Student: What chemical problem does this site on deoxyuridine 5'-triphosphate nucleotidohydrolase pose for a binder?

Tutor: It mixes long, positively charged side chains with serines, exposed backbone and a little nonpolar surface. A binder has to cover that surface without stranding the polar groups. Every structure and outcome we discuss is computed, and none is measured.

Student: The target sequence is: MSGNVLKVQLRSEHGIAPTKGSVYAAGYDIYASADYVIPAMGQGMVPTDISFTVPEGTYGRIAPRSGLAVKHGIQTGAGVVDRDYTGEVKIILFNHSQKDFEIKRGDRVAQLILEKIVDDAEVVVVESLEDSQRGAGGFGSTGK

The starting minibinder, of 64 residues, is: PEYYRFFPGLTPADKAELDALVETGDRLDEFDRKYRGDPEKQALYGEAYAEFERDFLAFEARVR

Modelled complex:
Amino acid sequence: MSGNVLKVQLRSEHGIAPTKGSVYAAGYDIYASADYVIPAMGQGMVPTDISFTVPEGTYGRIAPRSGLAVKHGIQTGAGVVDRDYTGEVKIILFNHSQKDFEIKRGDRVAQLILEKIVDDAEVVVVESLEDSQRGAGGFGSTGK
Amino acid sequence: PEYYRFFPGLTPADKAELDALVETGDRLDEFDRKYRGDPEKQALYGEAYAEFERDFLAFEARVR
């Protein structure tokens, strides 16, 4: 596994590899592999017919597309894709509109953001946290 | 329009700004559909969409 490579498996002829819409875009567009309808005020699990492996030191976050959010009240759910996940990626969408949301095969339905993380921190239980007190910060609370 | 419901309490000026953002998004959707499969046009779409997204996120941060 090499850094900054997004490995993608197309699981059918309808799978479309994620694409970056512009040089500085934060995310990669994720495409629906089939027609699908998200009921008004409901939710659905949109197929993509892809799997991917995110770069080492990152996880994948499935985030909403701004156009769908602002116009149609579409939000994503359960959007963490761990580095070792190799199953099919399905996009959970919630529809906060009072109208059914119609998806056509090939539509962009979400974006994938690759986020750098520290995934190997040791968890150490301590009696108290030093200098972390809120509301008492500043004069006298931390000895400064 | 129904999208006002997603941003309750907007001032008239904010509503006008939201209307403009929605119109831009609609025009981008039409452009994308018309030129699907055209790499040069899709590159133009991608740049315009990035600008729209920046504008929307700035709007959302200000009104929420």

How do they meet?

Tutor: The binder's first helix and the loop after it lie against target V70, H72, G73 and the H96 to Q98 loop. Its second helix offers acids to target K71 and R108. Its third brings aromatic and polar side chains to target R65, S66 and G67. Each round is compared with the best design so far, the reference.

Student: How does R33->K affect the binder?

Tutor: It probably outperforms the reference, so K33 is carried forward. Neither residue at this second-helix position touches the target steadily, and both are positive. The contacts don't explain the gain.

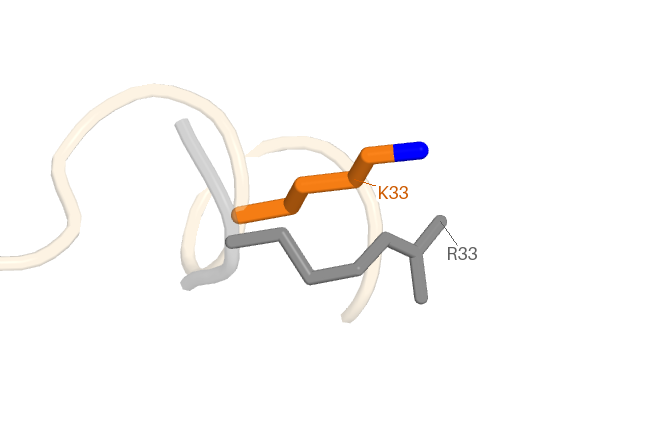
R33->K, with no target residue near enough to draw; close-ups show old side chains in gray, new ones in orange and target residues in blue. Throughout, dashed lines are the polar contacts of just the one model drawn; only those that persist from model to model count as bonds in the text.

Student: Does binding get worse or better with E2->R/D29->N/F52->S?

Tutor: Much worse, most likely, and no reliable pose emerges. In the reference, binder E2 hydrogen-bonds to target S97 and the Q98 backbone, D29 forms a salt bridge with target K71, and F52 covers target S66 and G67. Reversing one charge, removing another and losing a ring could each contribute.

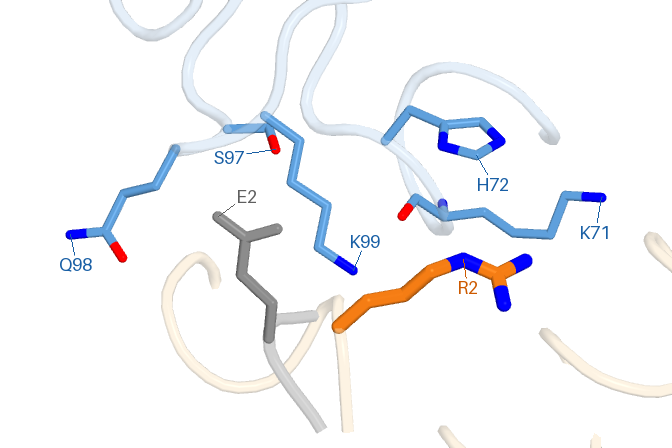
E2->R overlaid on the earlier pose, with target K71, H72 and S97 to K99.

Student: Would it bind better or worse after F52->S alone?

Tutor: Far worse, the prediction says. Serine at this third-helix position makes no lasting contact, and binder Y49 loses its hydrogen bond to the target G67 backbone. Glycine has no side chain, so a flat ring can lie close against it, and serine presumably leaves a gap. This change could account for the previous round by itself.

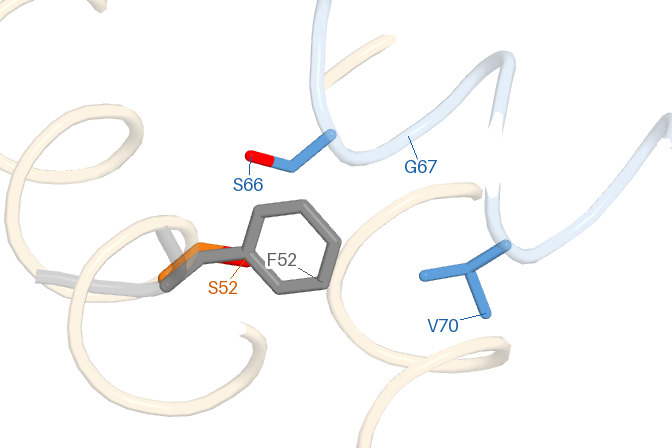
F52->S with target S66, G67 and V70.

Student: I'm tempted to drop F6->Y. Would I miss a better binder?

Tutor: No, drop it; predicted binding declines. Either ring, projecting from the first helix, rests against target H72, G73 and S97, so the contacts don't show why. Perhaps the added hydroxyl gives up water without finding a partner.

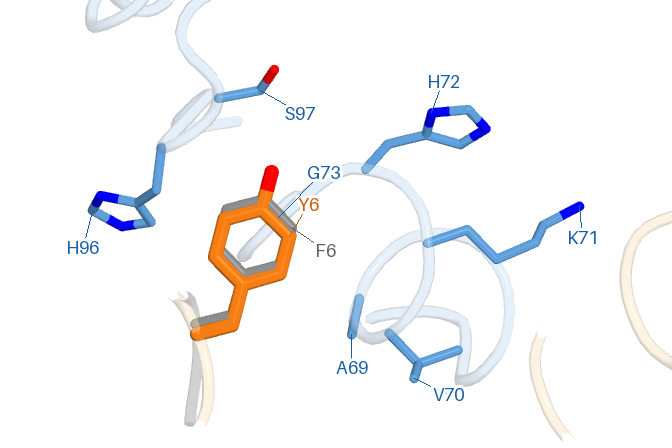
F6->Y with target A69 to G73, H96 and S97.

Student: How does F52->A compare with the reference?

Tutor: It probably falls far below it, with no dependable placement on the target. Alanine is nonpolar and suits a helix, so serine's polarity is unlikely to be the whole story. Both lack the bulk to cover target S66 and G67.

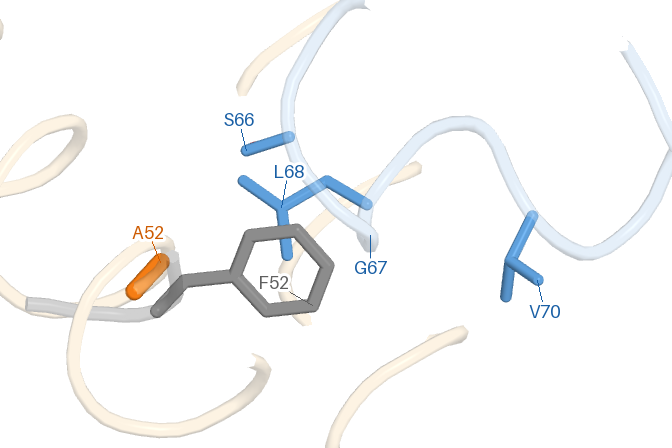
F52->A with target S66, G67, L68 and V70.

Student: Is binding worse or better with E2->D/L18->M/F52->L?

Tutor: Much worse, most likely, and the pose is unresolved. Aspartate keeps the charge of binder E2 but shortens its reach toward target S97. Binder L18, in the second helix, only grazed target V70. Leucine lacks the flat face of F52, but this combination can't isolate that.

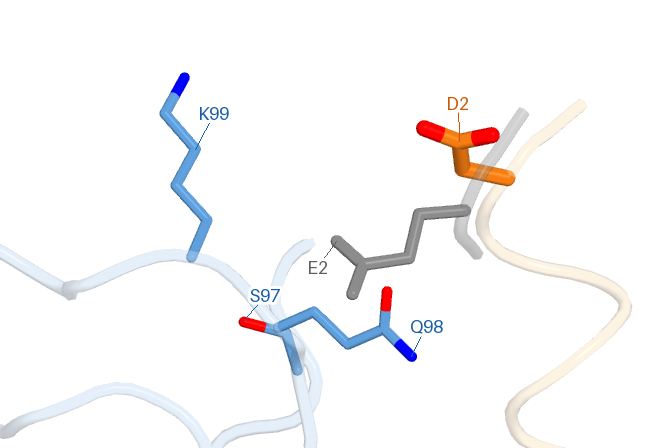
E2->D with target S97, Q98 and K99.

Student: Would it bind better or worse after G25->N?

Tutor: Better, as modelled, and this becomes the reference. The second-helix glycine hardly reached target K71, whereas asparagine packs against target G67 and may fill spare room. Binder F6 also gains contact with target H96. The bridge from binder D29 to target K71 disappears, so it seems dispensable here.

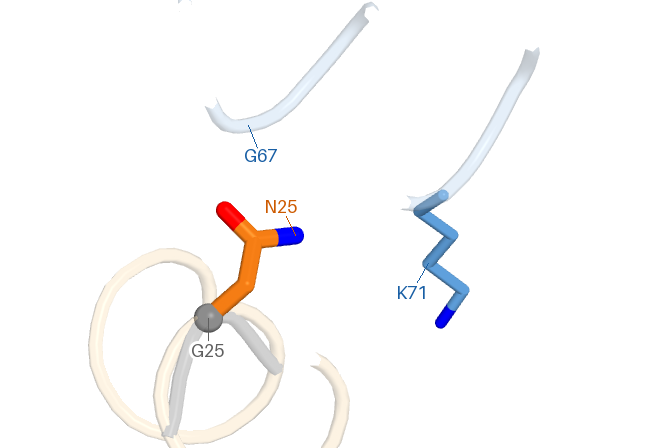
G25->N with target G67 and K71.

Student: Would skipping F7->L/E47->Y/F52->L mean missing a better binder?

Tutor: No, predicted binding drops sharply, and no convincing pose remains. Binder F7, in the loop, lay against target V70, and F52 against S66, G67 and V70. Binder E47, in the third helix, merely brushed target G21 and S22. I suspect the two lost rings, though the tyrosine can't be cleared.

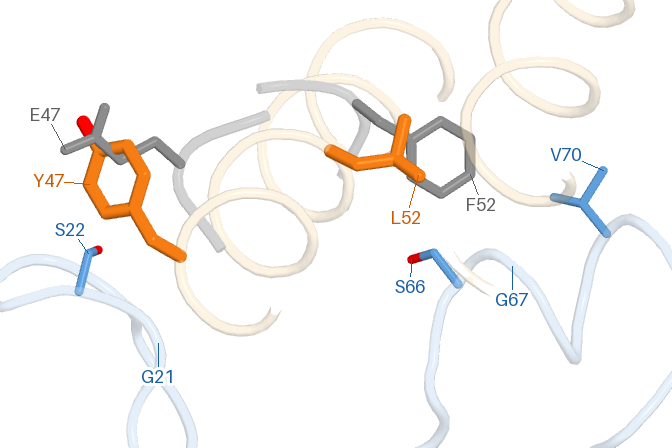
E47->Y and F52->L with target G21, S22, S66, G67 and V70.

Student: What does R5->S/P12->D/L18->V do?

Tutor: It probably beats the reference, and all three changes are kept. Binder R5 hydrogen-bonded to the target H96 backbone and touched Q98; serine does neither. Position 12, in the second helix, stays out of contact, V18 still just skims target V70, and binder E47 now packs against target S22. A more negative binder may suit this positive site, but no single change can take the credit.

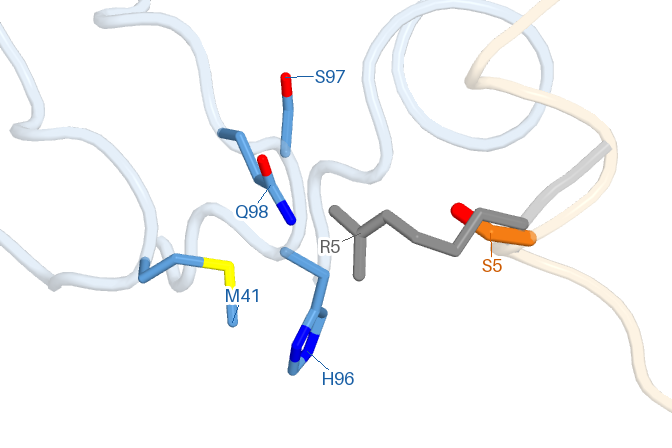
R5->S with target M41, H96, S97 and Q98.

Student: Does binding get worse or better with F7->W/D32->P/F52->Y?

Tutor: Much worse, most likely, and the binder shifts. Its W7 reaches target A69 and Q75 as well as V70, while Y52 hydrogen-bonds to target S66 but leaves G67. Proline removes the salt bridge from binder D32 to target R108 and may distort the second helix. Binder E2 and V22 lose contacts too, and the new ones apparently don't compensate.

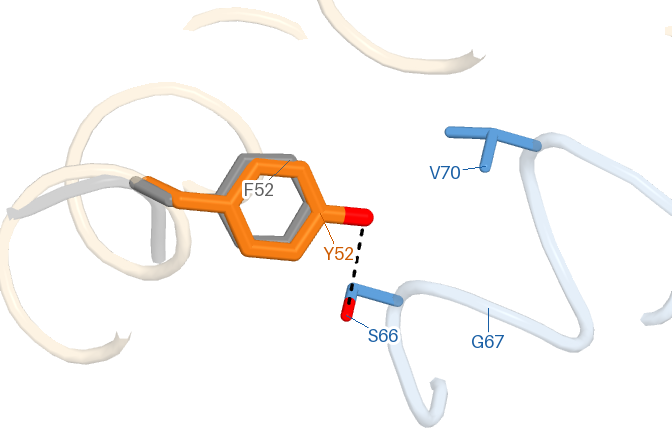
F52->Y, with the old binder overlaid on the new pose, beside target S66, G67 and V70.

Student: Better or worse after A43->Q?

Tutor: Neither; it should be similar, so the reference keeps A43. Both residues sit on the third helix at the fringe of target G21, where extra length seems to find nothing useful.

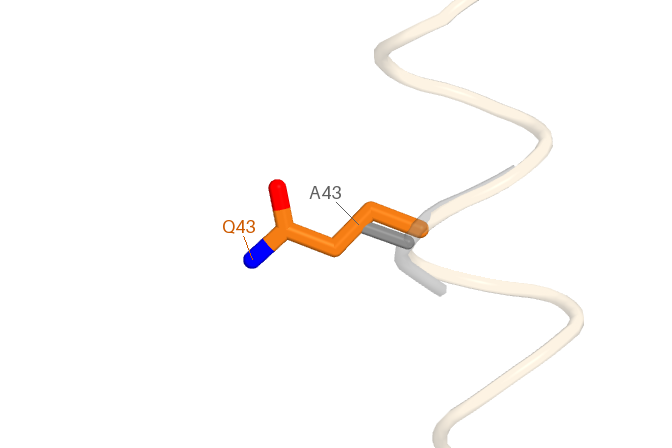
A43->Q, with no target residue near enough to draw.

Student: If I discard E2->T/F6->Q/Y45->F, do I lose a better binder?

Tutor: No, it is expected to bind far worse, and its placement is uncertain. Threonine shortens binder E2's reach to the target S97 loop, and glutamine replaces the ring lying on target K71, H72, G73 and S97. Phenylalanine removes the hydroxyl of Y45, in the third helix, which hydrogen-bonded to target R65. Their separate costs are unknown.

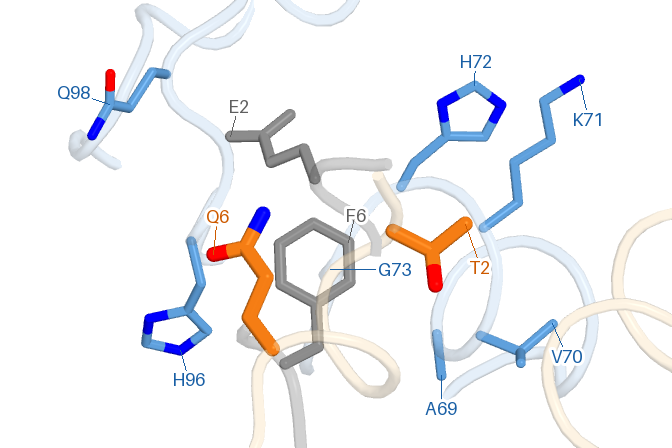
F6->Q and E2->T overlaid on the earlier pose, with target A69 to G73, H96 and Q98.

Student: How does F6->L/F7->M/V22->S measure up?

Tutor: It probably underperforms by a wide margin. Binder L6 and M7 hold none of the rings' contacts steadily. V22, in the second helix, packed against target V70 and K71, while serine scarcely reaches K71. Binder Y3 moves onto target G73 and H96, but E2 loses S97. Smaller or more flexible side chains may fit this surface poorly.

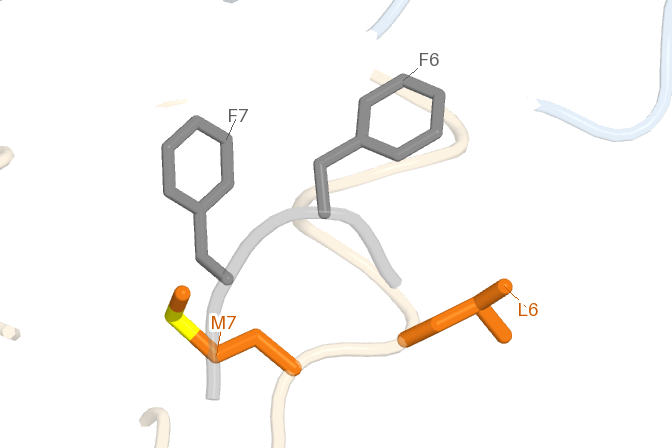
F6->L and F7->M, with the old binder overlaid on the new pose and no target residue near enough to draw.

Student: Worse or better with E2->L/V22->N/E47->I?

Tutor: Far worse, most likely, without a trustworthy pose. Leucine can't make binder E2's hydrogen bonds, asparagine puts a polar group against target V70, and isoleucine replaces the glutamate beside target S22. Each reverses the local chemistry, and any could be responsible.

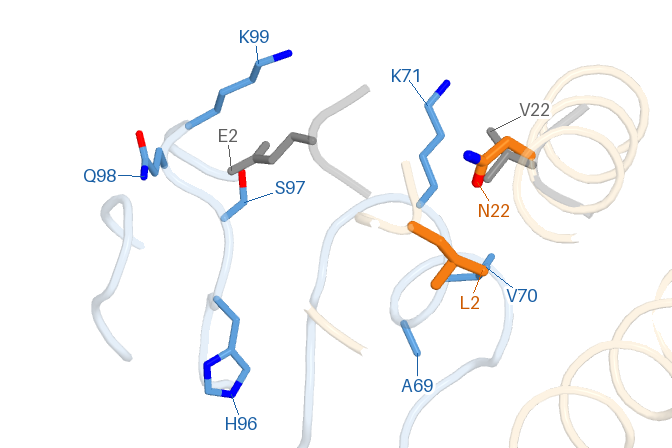
E2->L and V22->N overlaid on the earlier pose, with target A69 to K71 and H96 to K99.

Student: Would it bind better or worse after F6->K?

Tutor: Much worse, by prediction. Lysine keeps no stable contact, binder E2 loses its hydrogen bond to target S97, and binder F7 leaves target V70. A flexible positive side chain near target K71 is plausibly a poor substitute for a ring that also supports its neighbours.

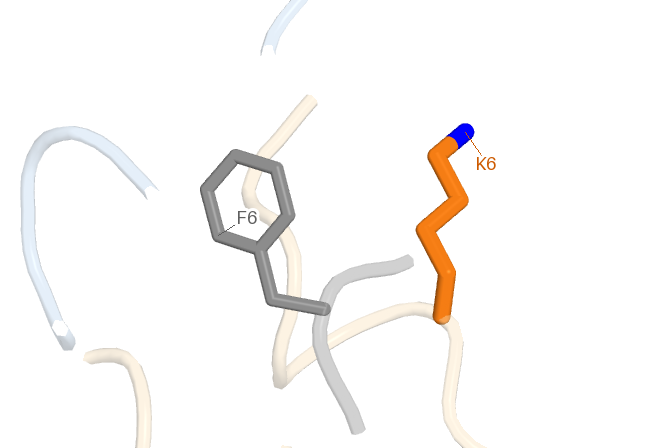
F6->K, with the old binder overlaid on the new pose and no target residue near enough to draw.

Student: I'm tempted to leave out E2->P. Would I miss anything?

Tutor: No, modelled binding falls steeply. Proline gives up the hydrogen bonds to target S97 and Q98 and only grazes V70 and K71. Binder Y3 moves onto target K71, H72 and G73, while F6 loses H72, G73 and S97. This suggests E2 helps position the first helix, though proline's rigid backbone may matter too.

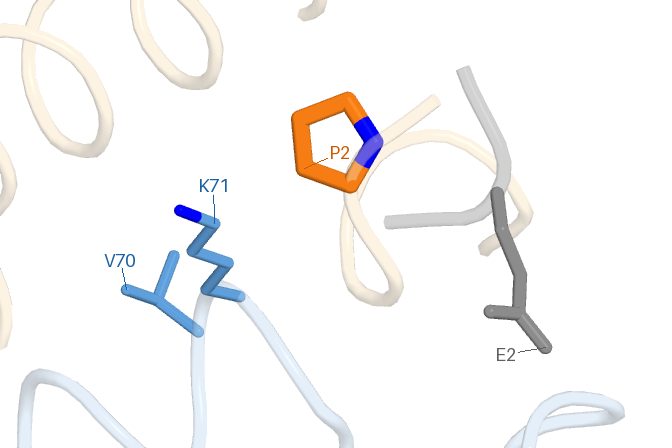
E2->P, with the old binder overlaid on the new pose, beside target V70 and K71.

Student: How does Y49->W/E53->M/L57->F compare?

Tutor: It probably does far worse, and no clear pose is found. All three lie in the third helix. Binder Y49 leaned on target R65 and hydrogen-bonded to the S66 and G67 backbone, E53 hydrogen-bonded to target S66 and Q111, and L57 was marginal to S66. Losing that polar network is a reasonable explanation, as is crowding by larger rings.

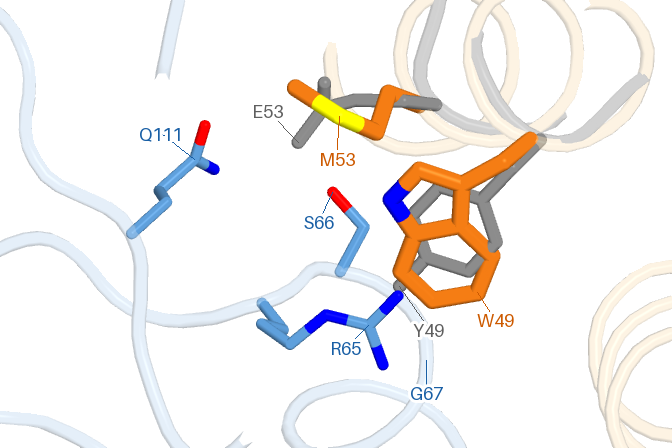
E53->M and Y49->W overlaid on the earlier pose, with target R65, S66, G67 and Q111.

Student: Which design comes out best overall?

Tutor: The one with R5->S/P12->D/L18->V/G25->N/R33->K. It is predicted to bind far better than the start, with a confidently modelled interface.

Its sequence is: PEYYSFFPGLTDADKAEVDALVETNDRLDEFDKKYRGDPEKQALYGEAYAEFERDFLAFEARVR

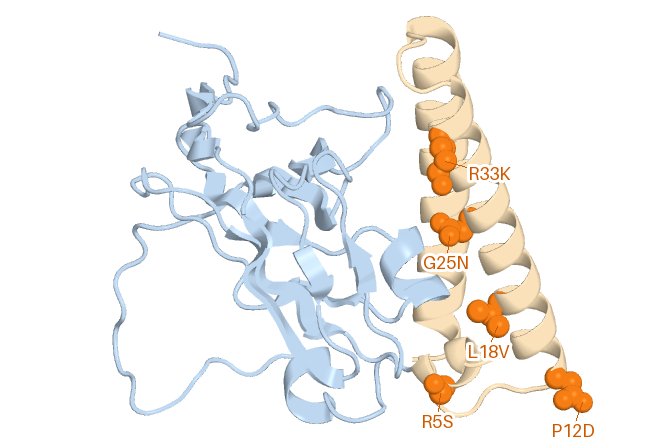
The final complex, with the target pale blue, the binder pale orange and side chains that differ from the start as orange spheres.

Student: So what does this target want from a binder?

Tutor: The predictions favor phenylalanine at binder position 52, over target S66 and G67, and at 6, against target K71 to G73 and S97. They also favor glutamate at 2, bonding to the S97 loop, and asparagine over glycine at 25, beside G67. Single changes support all four.

The other contacts were changed only in groups or not at all, so their value is less certain. Nonpolar F7, V22 and F56 surround target V70, and acidic D26 and D32 pair with target K71 and R108. Binder Q42, Y45, Y49 and E53 supply hydrogen bonds to target R108, R65, the S66 and G67 backbone, and Q111.

The predictions argue against small residues at 52, lysine or even tyrosine at 6, and proline at 2. They leave more freedom at 5, 12, 18, 33 and 43, at the edge of the interface or away from it.